Biochemist: The target is an ester cyclase from Bacteroidota, and the binder is a 92-residue minibinder. Every structure here, and every change in binding, comes from a prediction model's scoring of its own modelled interface, not from an experiment.
Target sequence: MITDQTTDGLAKALTQQEIDTLKTFYGLFSKRDYSVIEQILAPDWQDIPLGPDQQDGPAGYKVLVQGFTEAFPDVIVNVHEIFGTHERAGVRAEMVFTHGNEFMGIPPTNQKLTIAIHEFHHLKNGRLEKTWHLEDWLTMLLQTGAWPAKSN
Starting binder: DDDDDDVLEEFEEALEELDEIINELFELLEELADDDDDDSALAKLLRMIIEQQIAWQEVFEEYLEVGFDKEIAERFLSTQVDRLYDIVEELR
The first variant combines D2M, W56F and E62D. What do those binder residues do in the parent, and how does the variant fare?

Structural biologist: Asp2 touches nothing steadily. Trp56 lies against the target's His118, Phe120 and Leu134 and hydrogen-bonds to the backbone of His118, while Glu62 forms a salt bridge with Arg88. The variant is inferior by the score, so the parent stays; only a better-scoring variant replaces it. Phe56 still packs there and Asp62 keeps the salt bridge, but phenylalanine cannot make tryptophan's hydrogen bond, which may contribute.

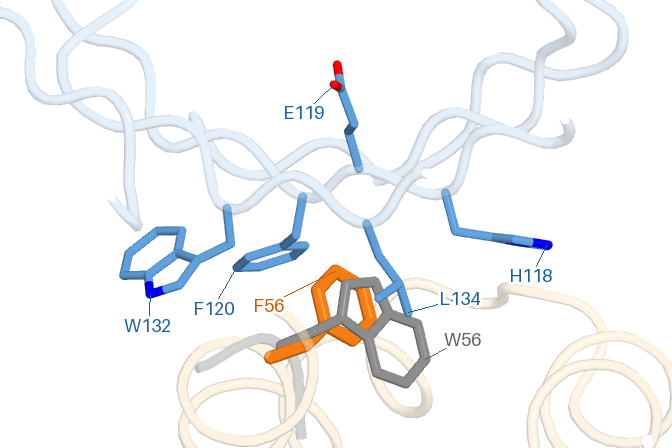
Binder W56F beside target His118, Glu119, Phe120, Trp132 and Leu134, with the old side chain gray, the new one orange and target residues blue. Throughout, dashed lines are the polar contacts of just the one model drawn; the text counts only contacts that most of the models share.

Biochemist: Now E51D, E62D, F68Y and E90R. Binder Glu51 meets target Pro49, Glu62 pairs with Arg88, Phe68 sits on Phe83 and Phe120, and Glu90 lies on Leu142. What happens?

Structural biologist: This variant is predicted to bind worse. Asp51 and Arg90 keep their neighbors, but Asp62 loses Arg88, and Tyr68 leaves both phenylalanines for a glancing contact with Thr85. A likely reason is that tyrosine's polar hydroxyl suits this greasy spot poorly, though the lost salt bridge could matter as much.

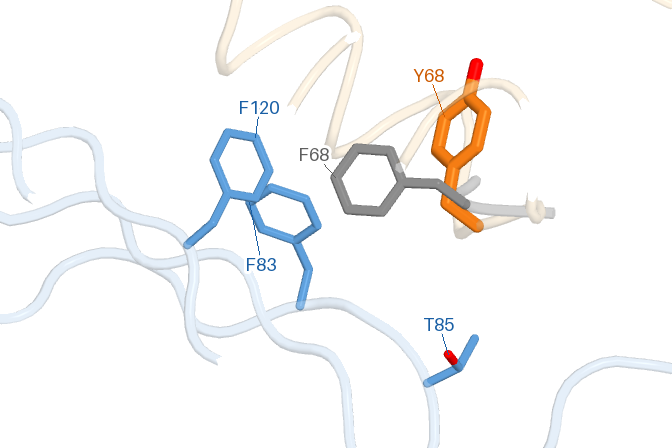
Binder F68Y near target Phe83, Thr85 and Phe120.

Biochemist: Consider E31L, Y63R and F68G on the same parent. Where do the old side chains sit?

Structural biologist: Glu31 only grazes the target's Lys150. Tyr63 covers Arg88, Ala89, Phe120 and His122 and hydrogen-bonds to the backbone of Ala89 and His121. Phe68 rests on Phe83 and Phe120. By the score, the variant and the parent are level. Arg63 keeps Phe120 but sits near the like-charged Arg88, and Gly68 touches nothing steadily. The contacts alone don't explain why so much loss costs so little.

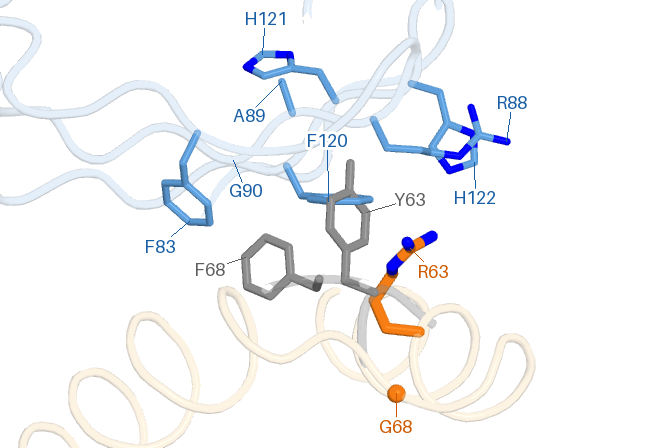
Binder Y63R and F68G near target Phe83, Arg88, Ala89, Gly90, Phe120, His121 and His122.

Biochemist: What about L28F, L42I, Q80R and L91Y?

Structural biologist: In the parent, Leu28 packs against the target's Trp147; Leu42 against Leu141, Trp147 and Pro148; and Leu91 against Leu142 and Trp147, with a backbone hydrogen bond to Trp147. Gln80 hydrogen-bonds to His118. Predicted affinity is lower for the variant. Arg80 gains a salt bridge with Asp136, and Tyr91 gains hydrogen bonds to Trp147 and the backbone of Pro148. Yet Ile42 loses Leu141 and Trp147, and Tyr91 loses Leu142, so the new polar contacts may not repay the lost nonpolar ones.

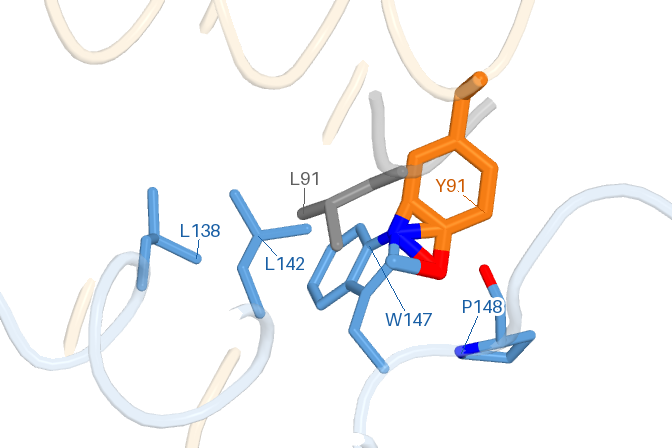
Binder L91Y near target Leu138, Leu142, Trp147 and Pro148.

Biochemist: Next come D2M, D4N and Y63M. Asp2 and Asp4 have no steady target contact, and Tyr63 has the contacts you described. Does the score move?

Structural biologist: It does: the variant is predicted to strengthen binding and becomes the new parent, carrying all three substitutions. Met63 keeps only Phe120, but binder Trp56 now also reaches Glu119 and Trp132. Methionine is flexible and nonpolar, which may suit Phe120, although the contact list alone would not have predicted a gain, and the three changes cannot be separated.

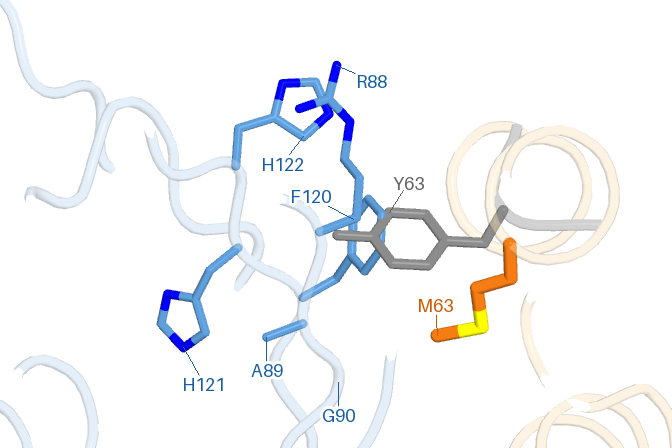
Binder Y63M near target Arg88, Ala89, Gly90, Phe120, His121 and His122.

Biochemist: On this new parent, take L29A, F76M and I87A.

Structural biologist: Leu29 has no steady target contact. Phe76 touches the target's Phe83, Val91, Arg92 and His118, and Ile87 touches Leu138 and Thr139. The score barely distinguishes variant from parent. Met76 holds Phe83 and His118 and adds Phe120, while Ala87 keeps Leu138. Methionine is still large and nonpolar, which probably helps it stand in for phenylalanine.

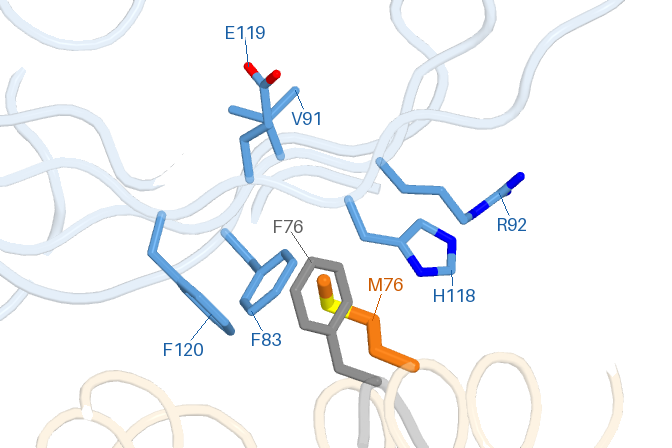
Binder F76M near target Phe83, Val91, Arg92, His118, Glu119 and Phe120.

Biochemist: And L42K, L45M and W56M? Leu42 now touches target Leu141 and Trp147, Leu45 touches Met104, Trp137 and Leu141, and Trp56 spans His118, Glu119, Phe120, Trp132 and Leu134.

Structural biologist: Again there is no real change in predicted binding. Lys42 lies against Ala146 and Trp147. Met45 keeps its three partners and adds Phe103 and Ile106, while Met56 retains only Trp132 and Leu134. Perhaps the nonpolar gains at 45 offset the losses at 56.

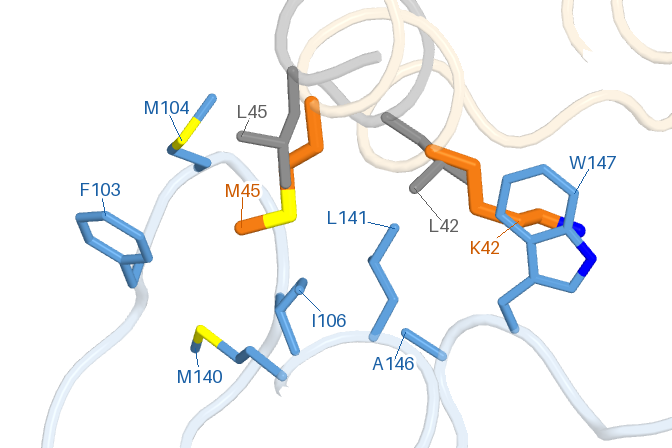
Binder L45M and L42K near target Phe103, Met104, Ile106, Met140, Leu141, Ala146 and Trp147.

Biochemist: The following variant has L46E, Q52A and E62R. What is at stake?

Structural biologist: Leu46 sits on the target's Trp147. Gln52 touches Pro49 and Leu134 and hydrogen-bonds to His133, its backbone and Glu135. Glu62 pairs with Arg88, hydrogen-bonds to His122 and touches Phe120. The variant is far inferior by the score, and the model settles on no trustworthy pose, so new contacts can't be read. Alanine cannot replace glutamine's hydrogen bonds, and Arg62 would face a like charge; either could contribute.

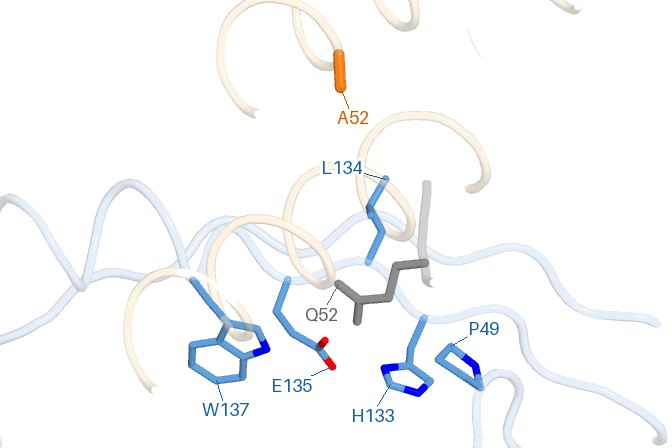
Binder Q52A, laid onto the earlier design's pose, near target Pro49, His133, Leu134, Glu135 and Trp137.

Biochemist: Then L25F, L32F, E62R and Q80T. Leu25 grazes target Leu138, Leu32 meets Trp147, Glu62 is as you just described, and Gln80 lies on Leu134.

Structural biologist: Predicted binding is much weaker. Phe25 packs on Leu138, and Phe32 on Trp147 and Pro148, so the larger rings do find partners. Thr80 hardly reaches Leu134. Arg62 gives up the Arg88 salt bridge and sits near Lys130, another positive charge, which is a plausible source of the penalty.

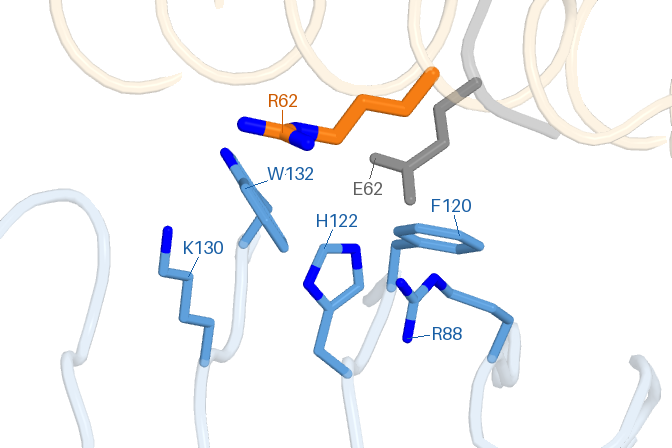
Binder E62R near target Arg88, Phe120, His122, Lys130 and Trp132.

Biochemist: How about E62L, V66Q and F76I?

Structural biologist: Besides Glu62's contacts, the parent has Val66 on the target's Arg88, with a backbone hydrogen bond to Thr85, and Phe76 on Phe83, Val91, Arg92 and His118. The variant is predicted to bind worse. Leu62 packs on Phe120 and Trp132 but cannot pair with Arg88. Gln66 gains hydrogen bonds to Arg88 and His122, and Ile76 keeps only Phe83. Losing the charge pair at 62 may weigh most, but that is not isolated.

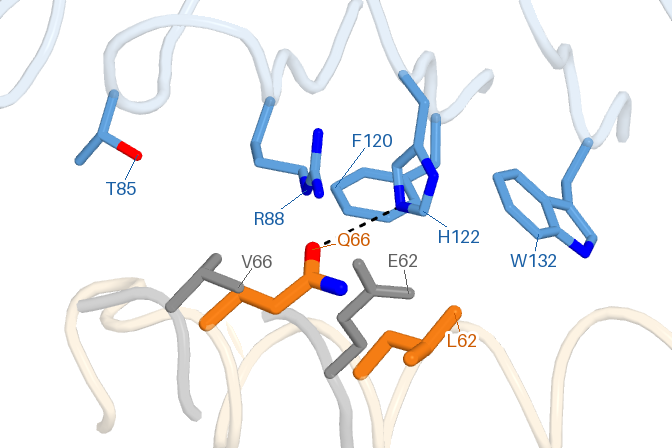
Binder E62L and V66Q near target Thr85, Arg88, Phe120, His122 and Trp132.

Biochemist: Now L45E, M63V and L91Y, where Leu45 touches target Met104, Trp137 and Leu141, Met63 touches Phe120, and Leu91 touches Leu142 and Trp147.

Structural biologist: By the score it is greatly inferior. Glu45 keeps only Met104, Val63 has no steady partner, and Tyr91 holds Trp147 but loses Leu142 and the backbone hydrogen bond. A negative charge placed among nonpolar target residues is a likely problem.

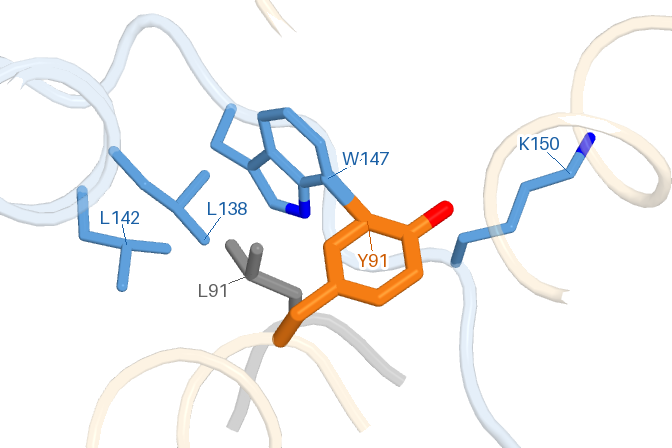
Binder L91Y near target Leu138, Leu142, Trp147 and Lys150.

Biochemist: Take A41F, Q52E, Q53S and L91A. Ala41 and Gln53 make only marginal contacts, with target Met104 and Gly105 and with Leu134. Gln52 and Leu91 are as before.

Structural biologist: Predicted affinity is far lower. Phe41 gains Met104, Ile106 and Leu141, but Ser53 touches nothing steadily and Ala91 keeps only Trp147. Glu52 still hydrogen-bonds to His133, yet it now sits close to Glu135, and repulsion between the two acids probably hurts.

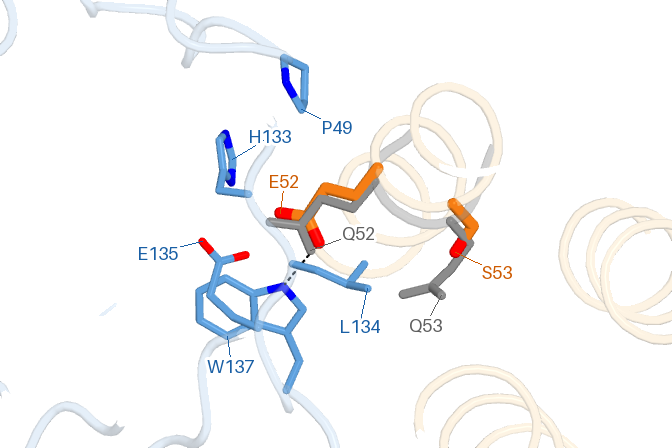
Binder Q52E and Q53S near target Pro49, His133, Leu134, Glu135 and Trp137.

Biochemist: What does the score say of L45I, Q52W, V59Y and F68Y?

Structural biologist: Leu45 and Gln52 have their familiar contacts, Val59 packs on the target's Phe120 and Trp132, and Phe68 now spans Phe83, Gly84, Arg88, Ala89 and Phe120. The variant is predicted to bind far worse, without a reliable pose to examine. Bulky tryptophan is a poor substitute for glutamine's paired hydrogen bonds, which may be part of it.

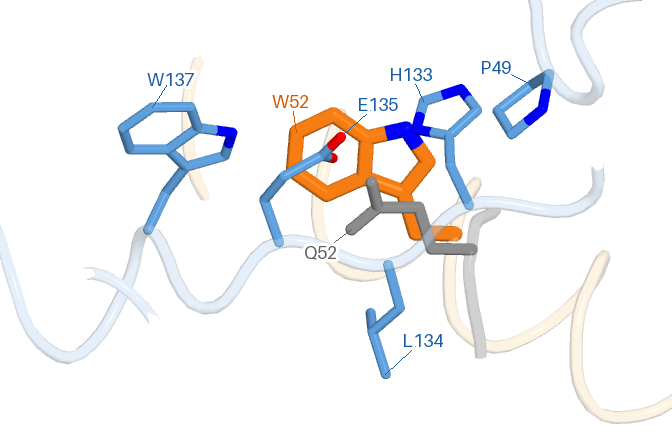
Binder Q52W near target Pro49, His133, Leu134, Glu135 and Trp137.

Biochemist: And R75S, Q80P and E90D?

Structural biologist: Arg75 has a salt bridge with the target's Glu81 but also sits near the like-charged Arg92. Gln80 touches Leu134, and Glu90 touches Leu142. Variant and parent come out about equal. Ser75 and Asp90 have no steady contact, while Pro80 meets His118 and Leu134. Removing Arg75 ends an attraction and a repulsion together, which may be why little changes.

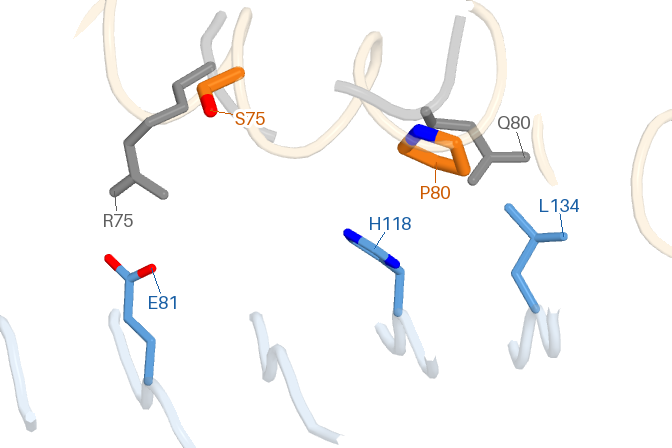
Binder Q80P and R75S near target Glu81, His118 and Leu134.

Biochemist: D1S, A41N, I49V and W56F come together next. Asp1 is free of the target, Ala41 grazes Met104 and Gly105, Ile49 packs on Trp137 and Leu138, and Trp56 covers His118, Glu119, Phe120, Trp132 and Leu134.

Structural biologist: This one is superior by the score and becomes the parent, with all four substitutions carried forward. Asn41 makes fuller contact with Met104 and Gly105, Val49 keeps both partners, and Phe56 keeps all five. In this parent Trp56 had no hydrogen bond to lose, unlike in the first variant, which may be why phenylalanine is accepted here.

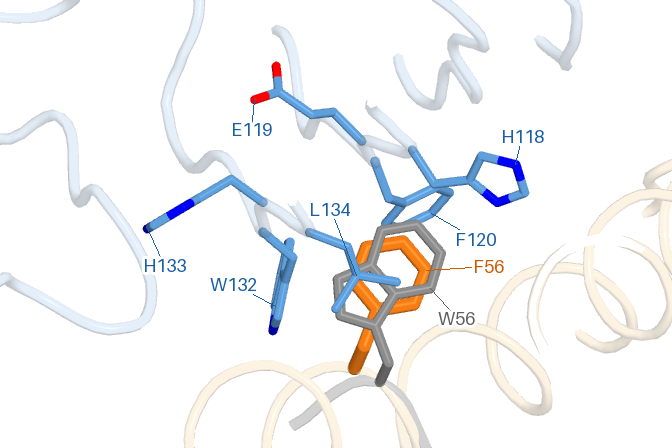
Binder W56F near target His118, Glu119, Phe120, Trp132, His133 and Leu134.

Biochemist: From there, F68V, F76Q, I87A and R92N?

Structural biologist: Phe68 spans the target's Phe83, Gly84, Thr85, Arg88, Ala89 and Phe120; Phe76 touches Phe83, Val91 and His118; Ile87 touches Leu138; and Arg92 has a backbone hydrogen bond to Lys150. The score stays essentially where it was. Val68 and Gln76 each keep only Phe83, Ala87 keeps Leu138, and Asn92 has no steady contact. The contacts don't explain this tolerance.

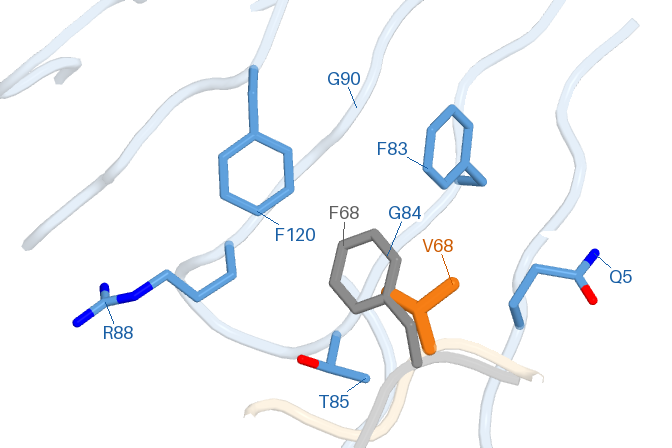
Binder F68V near target Gln5, Phe83, Gly84, Thr85, Arg88, Gly90 and Phe120.

Biochemist: Finally, E31F, I50S and V66I. Glu31 and Ile50 have no steady target contact, and Val66 lies on Arg88.

Structural biologist: The variant is predicted to weaken binding severely. Ile66 still meets Arg88, but binder Phe56 loses Phe120 and Phe68 loses Ala89. Direct contacts explain little of this. Ile50 may instead help hold the binder's own helices together, where a polar serine would fit badly.

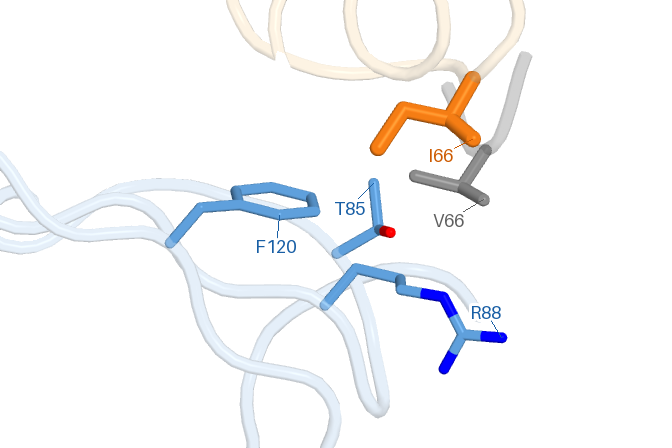
Binder V66I near target Thr85, Arg88 and Phe120.

Biochemist: So which design stands at the end?

Structural biologist: The one that introduced D1S, A41N, I49V and W56F, on top of D2M, D4N and Y63M. It is predicted to bind better than the starting design.
Final binder: SMDNDDVLEEFEEALEELDEIINELFELLEELADDDDDDSNLAKLLRMVIEQQIAFQEVFEEMLEVGFDKEIAERFLSTQVDRLYDIVEELR

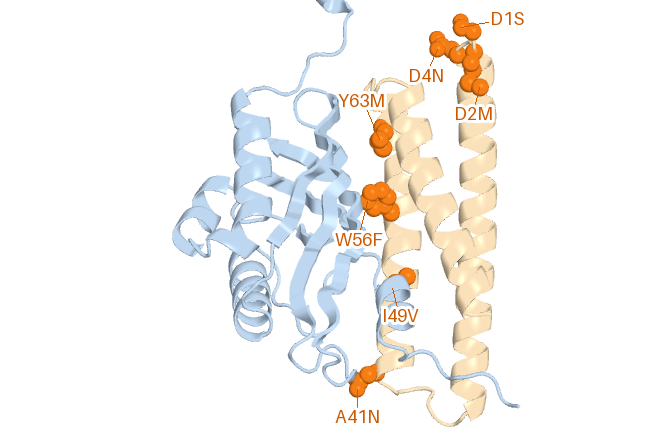
The whole final complex, with the target pale blue, the binder pale orange and the side chains that differ from the start shown as orange spheres.

Biochemist: What does this target want from a binder?

Structural biologist: The predictions favor a nonpolar helical face with a few well-placed polar groups. Leucines at 42, 45, 46 and 91 cover target Trp137, Leu141, Leu142 and Trp147. Methionine is tolerated at 45, but glutamate at 45 or 46, and tyrosine or alanine at 91, appear only in losing variants. Position 56 wants a large nonpolar side chain against His118, Phe120, Trp132 and Leu134, and methionine at 63 suits Phe120.

Gln52 is best kept for His133 and Glu135: alanine, glutamate and tryptophan all accompany steep losses. Glu62 is best kept for Arg88: aspartate, leucine and arginine all accompany losses, with arginine's the steepest. Avoid a positive charge at 62 or an acid facing Glu135. Tyrosine at 68 also looks unfavorable, though glycine and valine pass there, and positions 76, 80 and 87 accept several changes. Because substitutions always came in groups, these are leanings, not proofs for any single residue.